The binder covered a long, largely hydrophobic strip on the C-terminal helix of an ESAT-6-like protein from Clostridium, along with part of the neighboring N-terminal segment. Charged and polar side chains lined the edges of this surface.

The target sequence was: MASSKITITPQELTNSAGKFKRGSQTTAQLLSSLRSEVQRLESTWQGASQSAFFQKFDQLKKPLDEFVTVLDEINQQLTGVAKAMQDADNQIASKLR

The starting design, a 63-residue minibinder, was: MSVKEKLDEAIEIAEEKGKEPAIEFLEKVKEEYEKEAEDENNAIKLGPQILLIDGMIEKLRNH

Folding the sequences together gives this model.
């Protein structure tokens, strides 16, 4: 059996995809927790500086949500590639000599 | 045509004409995908698909 420099297994791709899914979930939970804490501070914080602080945090919502979405997309792409590679391996084994 | 359809076509070519024409077909598909991946908006979608095409080429060479 010859070793290949760029051969990666469907299992390796599935494992990597799982890391991005867990990364997405962990990040989403962290952002939810931090947003809850910011909301708690907003209910108790007084003064003119309050608005600037919360406005800055609000500006981060979209780029951080997009980051979580990208992690999910990476998971989906790697999972799909792993499945396609497994299917191709099966077809090579069954159809070619 | 999706990457799955490209791989299915490569297997048909290998079955009918042999591994070398199938590899040549996949190398052309890879070049097309690499050009599309120069657009940063395509990198996440196409990067894993280029990896898949490379893996398929190596499997055909080693089969």
């Amino acid at each position: 059996m010859a070793s290949s420099k760029i051969t990666i297994t469907p299992q390796e791709l599935t494992n990597s995809a799982g890391k991005f899914k867990r990364g997405s979930q962990t990040t989403a939970q962290l952002l939810s927790s931090l947003r809850s804490e910011v909301q708690r501070l907003e209910s108790t914080w007084q003064g003119a500086s309050q608005s600037a602080f919360f406005q800055k945090f609000d500006q981060l919502k979209k780029p951080l949500d997009e980051f979580v979405t990208v992690l999910d997309e990476i998971n989906q792409q790697l999972t799909g590639v792993a499945k396609a590679m497994q299917d191709a391996d099966n077809q090579i084994a069954s159809k070619l000599r | 045509m999706s990457v799955k359809e490209k791989l299915d076509e490569a297997i048909e070519i290998a079955e009918e004409k042999g591994k070398e024409p199938a590899i040549e077909f996949l190398e052309k598909v890879k070049e097309e995908y690499e050009k599309e991946a120069e657009d940063e908006n395509n990198a996440i979608k196409l990067g894993p698909q280029i990896l898949l095409i490379d893996g398929m080429i190596e499997k055909l060479r080693n089969h």

The binder's third helix ran along the strip, while its first helix and terminal His63 met the far end, around target Leu96. Each candidate was made from, and compared with, the best design so far, called the template. All structures and binding effects here were computed, and would need experiments to confirm them.

Once glycine 55 to tyrosine was introduced, predicted binding became tighter. Gly55, on the third helix, had made no lasting contact. The tyrosine lay against target Ile6, Pro10, Met85 and Asp89 and hydrogen-bonded to Asp89, while binder Leu51 gained target Leu13 and Met85. A large ring with a polar tip apparently bridged the two target segments, outweighing a few contacts lost elsewhere. This candidate became the template.

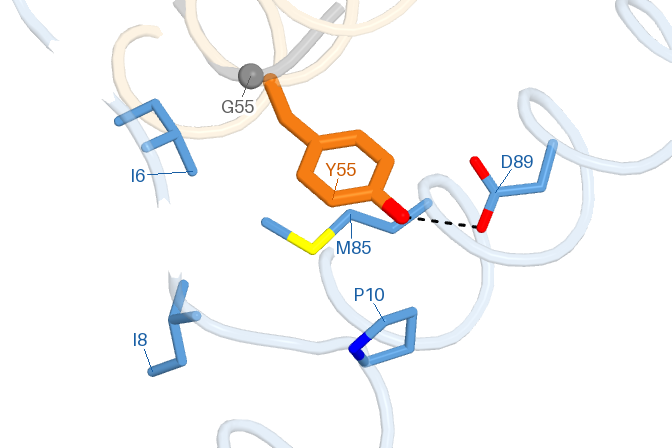
Glycine 55 to tyrosine, with the old residue gray, the new one orange, and target Ile6, Pro10, Met85 and Asp89 blue. In every panel, a dashed line is a polar contact in that particular model; the discussion ignores those that don't recur across predictions.

Predicted affinity for the histidine 63 to glycine candidate went down. His63 had rested against target Ile92 and Leu96 and hydrogen-bonded to the Leu96 backbone. Glycine, lacking a side chain, kept none of this, suggesting that the histidine anchored the binder's end.

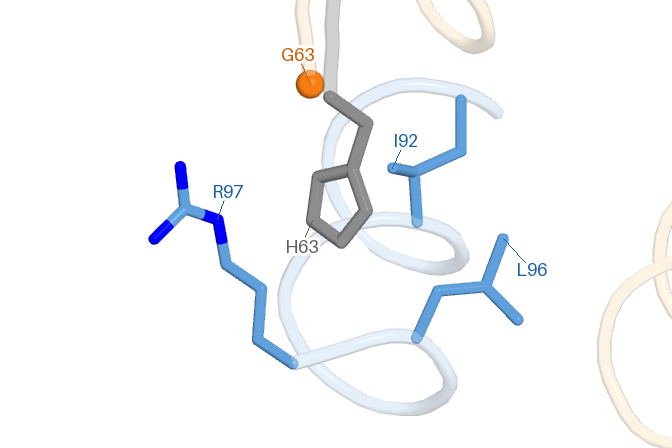
Histidine 63 to glycine, beside target Ile92, Leu96 and Arg97.

With valine 3 to leucine and lysine 59 to arginine, the binder was expected to bind the target better. Position 3 made no stable contact either way, and arginine kept the lysine's salt bridge to target Asp89, so the contacts did not explain the gain. Both mutations were carried forward.

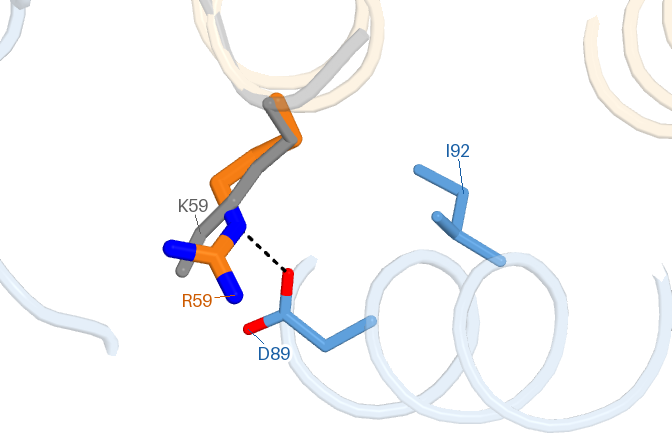
Lysine 59 to arginine, beside target Asp89 and Ile92.

Once isoleucine 11 to histidine, proline 48 to tryptophan, arginine 61 to leucine and histidine 63 to leucine were introduced, modelled binding became far weaker. Binder Ile11 had touched target Gln91, Ile92 and Lys95, and binder Pro48 had fitted against target Gln77, Leu78 and Val81. The candidate could not be placed reliably on the target, so its contacts and the mutation responsible remained unknown.

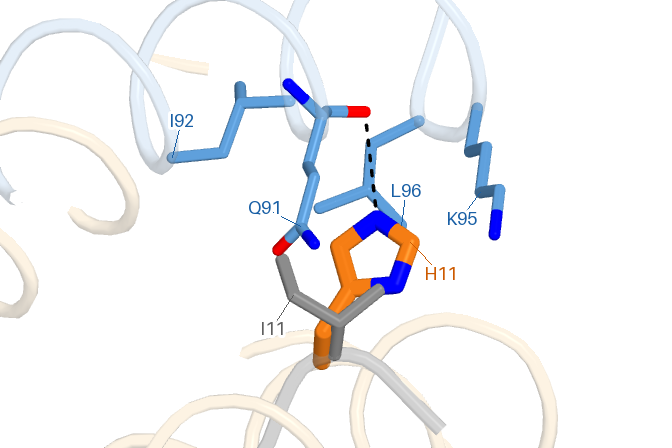
Isoleucine 11 to histidine, with target Gln91, Ile92, Lys95 and Leu96.

Predicted affinity for the candidate carrying glutamate 58 to asparagine and leucine 60 to phenylalanine fell. Position 58 traded packing against target Lys5 and Ile6 for a hydrogen bond to Thr7. Phe60 kept target Ile92 and added Leu96, but the hydrogen bonds from binder Asp8 to target Gln91 and binder His63 to target Leu96 disappeared. The larger ring may have displaced its neighbors.

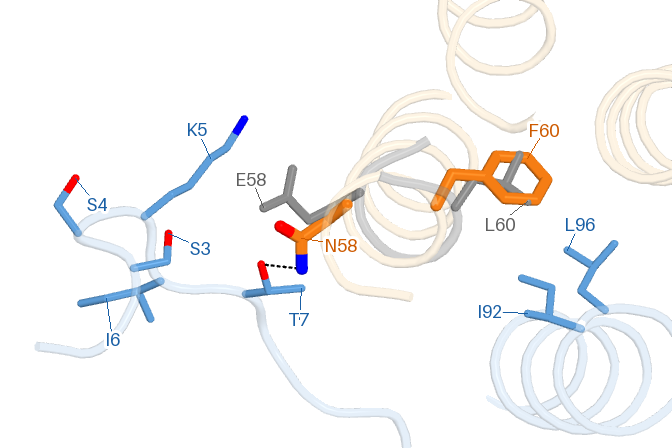
Glutamate 58 to asparagine and leucine 60 to phenylalanine, with target Lys5, Ile6, Thr7, Ile92 and Leu96.

A candidate combining aspartate 8 to glutamine, isoleucine 11 to valine, glutamate 15 to histidine and glutamate 58 to valine was computed to bind about as well as the template, which was kept. Positions 8, 15 and 58 now only grazed the target, and Val11 shifted toward target Lys95 and Leu96. New contacts, including a salt bridge from binder Glu12 to target Lys95, may have compensated.

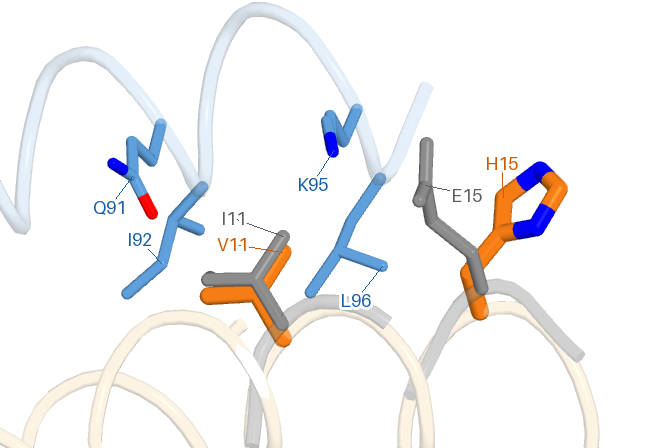
Isoleucine 11 to valine and glutamate 15 to histidine, with target Gln91, Ile92, Lys95 and Leu96.

Once tyrosine 55 to aspartate and arginine 61 to leucine were made, the design became a much weaker predicted binder. Leu61 removed a like-charge pairing with target Lys5, which should ordinarily help. Asp55, however, kept only target Met85 among the tyrosine's partners. Losing the ring and its hydrogen bond, while bringing a negative charge to a mostly hydrophobic patch, was the likelier cause.

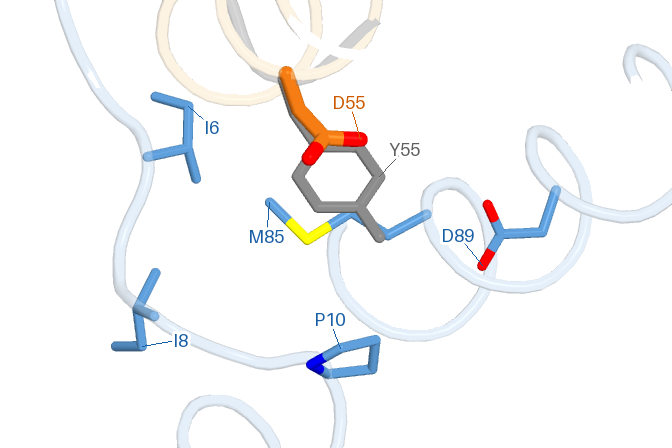
Tyrosine 55 to aspartate, with target Ile6, Pro10, Met85 and Asp89.

With lysine 45 to histidine, arginine 59 to aspartate, asparagine 62 to alanine and histidine 63 to aspartate, predicted affinity dropped sharply. Contacts at positions 45 and 62 were unchanged. Asp59 faced target Asp89 with a like charge where there had been a salt bridge, and Asp63 lost the histidine's hold on target Ile92 and Leu96. Both changes plausibly contributed.

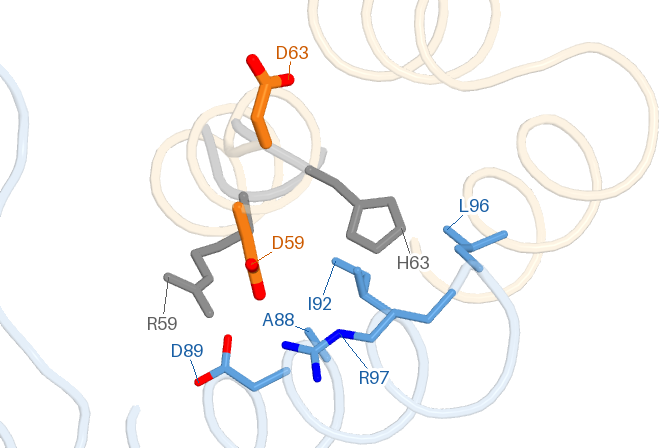
Histidine 63 to aspartate and arginine 59 to aspartate, with target Asp89, Ile92, Leu96 and Arg97.

As for isoleucine 44 to serine with leucine 52 to glutamine, this candidate was expected to bind worse. Ser44 gave up the isoleucine's contacts with target Val70 and Glu73, and Gln52 kept target Ala84 but lost Met85. Binder Pro48 also drew away from target Gln77 and Leu78. The polar replacements probably left this stretch less well covered.

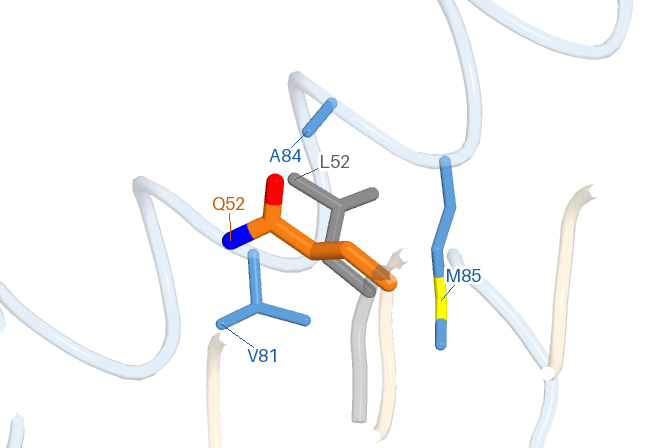
Leucine 52 to glutamine, beside target Val81, Ala84 and Met85.

Once glutamate 15 to lysine and leucine 51 to tyrosine were introduced, computed binding weakened. Lys15 still touched target Lys95 and Leu96, though it now shared the charge of Lys95. Tyr51 exchanged target Leu13 for Ile6 and Ile8, hydrogen-bonding to the Ile8 backbone, while binder Tyr55 lost target Pro10. The new ring may have made its contacts at its neighbor's expense.

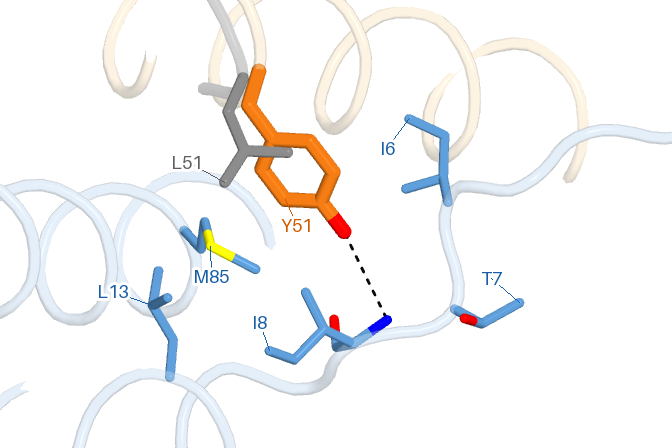
Leucine 51 to tyrosine, with target Ile6, Ile8, Leu13 and Met85.

Predicted affinity for the combination of isoleucine 11 to threonine, lysine 45 to isoleucine, glutamate 58 to tyrosine and arginine 59 to tyrosine fell steeply. No trustworthy arrangement of the complex emerged, so new contacts could not be read. Tyrosine could not have kept the arginine's salt bridge to target Asp89, but any of the mutations might have contributed.

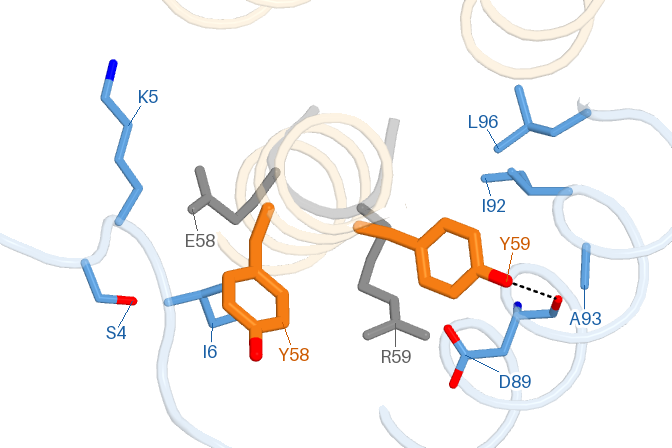
Arginine 59 to tyrosine and glutamate 58 to tyrosine, with target Lys5, Ile6, Asp89 and Ile92.

The candidate with tyrosine 55 to valine and histidine 63 to aspartate was modelled to bind far worse. Valine retained target Ile6 and Met85 but no longer reached Pro10 or Asp89. Asp63 formed a salt bridge with target Arg97 in place of the histidine's contacts with Ile92 and Leu96. The new charge pair apparently could not repay the lost packing and hydrogen bonds.

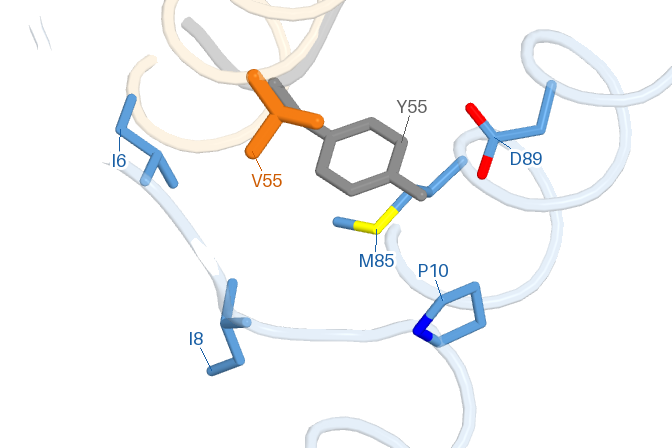
Tyrosine 55 to valine, with target Ile6, Pro10, Met85 and Asp89.

Once leucine 60 to phenylalanine was paired with asparagine 62 to serine, predicted binding became weaker. Position 62 stayed clear of the target. Phe60 again added target Leu96, and binder Asp8 again lost its hydrogen bond to target Gln91. The repetition cast suspicion on the phenylalanine, although it was not tested alone.

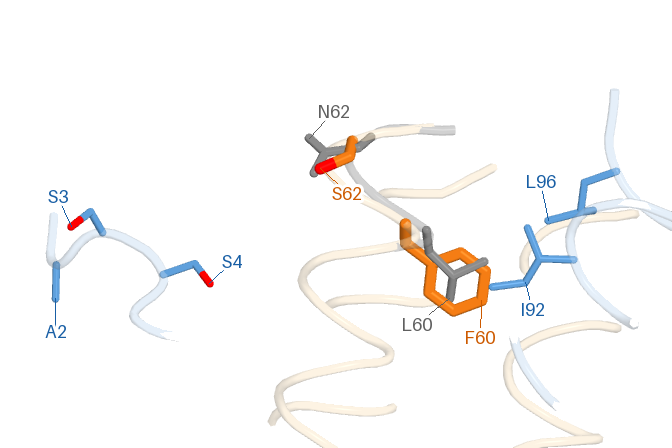
Leucine 60 to phenylalanine and asparagine 62 to serine, with target Ser3, Ser4, Ile92 and Leu96.

Predicted affinity for the candidate with leucine 7 to phenylalanine, proline 48 to alanine, glutamine 49 to arginine and leucine 52 to glycine went up. Leu7 had made no lasting contact, whereas Phe7 covered target Ala84, Met85 and Ala88, taking over the patch vacated by binder Leu52. Ala48 kept only target Gln77, and Arg49 and Gly52 merely brushed the surface. Meanwhile, binder Leu3 reached target Val81 and Ala84, and binder Ile11 reached target Ala88. Smaller residues on the third helix may have let the first helix settle closer, though no single mutation could be credited. All four entered the template.

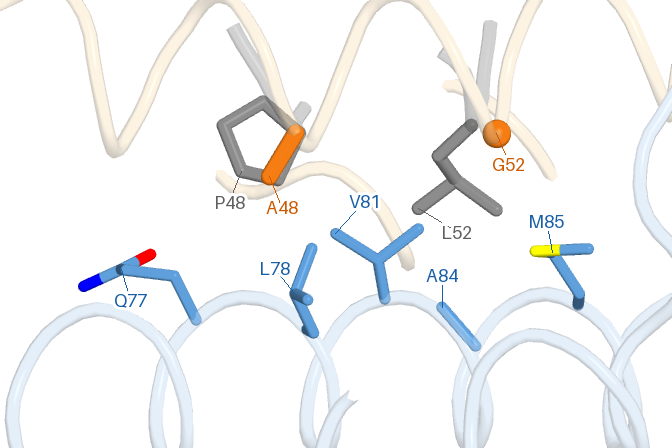
Proline 48 to alanine and leucine 52 to glycine, with target Gln77, Leu78, Val81, Ala84 and Met85.

With glutamate 36 to leucine, the binder was expected to bind about the same. This second-helix position had no stable contact with the target before or after, which probably explained the indifference. The mutation was not kept.

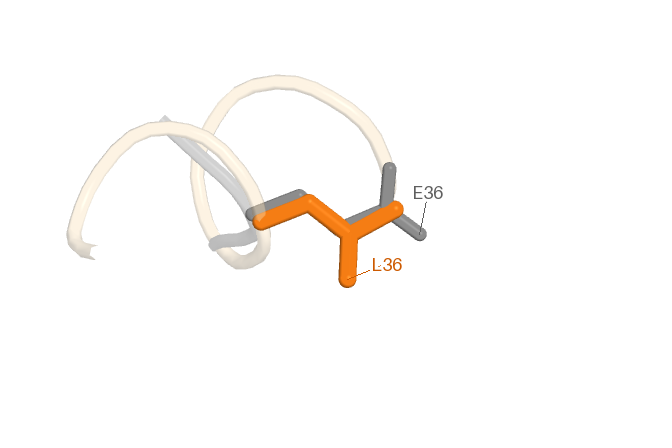
Glutamate 36 to leucine, with no target residue near enough to be drawn.

Once aspartate 8 to serine was introduced, predicted binding became neither tighter nor weaker. Serine preserved the hydrogen bond to target Gln91 and removed a like charge near target Asp87, suggesting that this repulsion had cost little. The template stayed as it was.

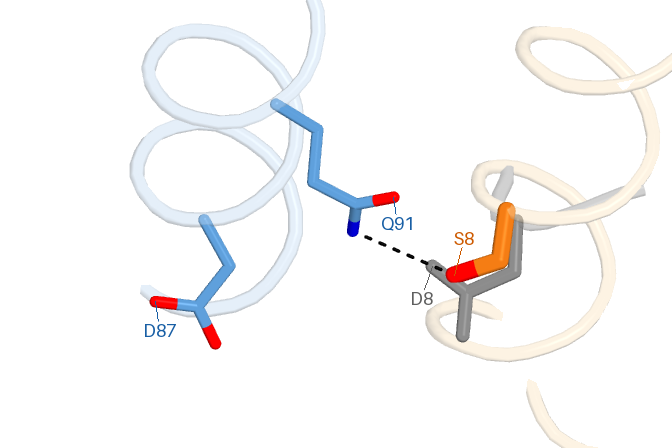
Aspartate 8 to serine, beside target Asp87 and Gln91.

The best design overall carried Leu3, Phe7, Ala48, Arg49, Gly52, Tyr55 and Arg59. It was predicted to bind far better than the starting design, with a confidently modelled interface.

Its sequence was: MSLKEKFDEAIEIAEEKGKEPAIEFLEKVKEEYEKEAEDENNAIKLGARILGIDYMIERLRNH

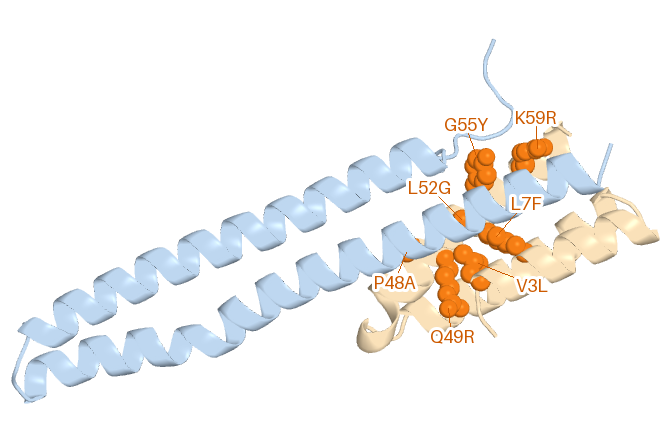
The whole final complex, with the target pale blue, the binder pale orange and side chains that differ from the start as orange spheres.

Against this target, the predictions most clearly favored tyrosine at binder position 55, spanning target Pro10 and Met85 and hydrogen-bonding to Asp89, and histidine at position 63, against target Ile92 and Leu96. Evidence from combined mutations also supported a positive side chain at 59, opposite target Asp89. It likewise supported hydrophobic residues at 3, 7 and 11 along the target strip from Val81 to Ile92, with an aromatic ring at 7 accompanied by small residues at 48 and 52.

The predictions disfavored candidates that shortened position 55, put glycine or aspartate at 63, reversed the charge at 59, placed aromatic rings at 51 or 60, or made 44 and 52 polar together. They tended to reward added bulk where it reached open target surface, or where neighboring side chains shrank to make room.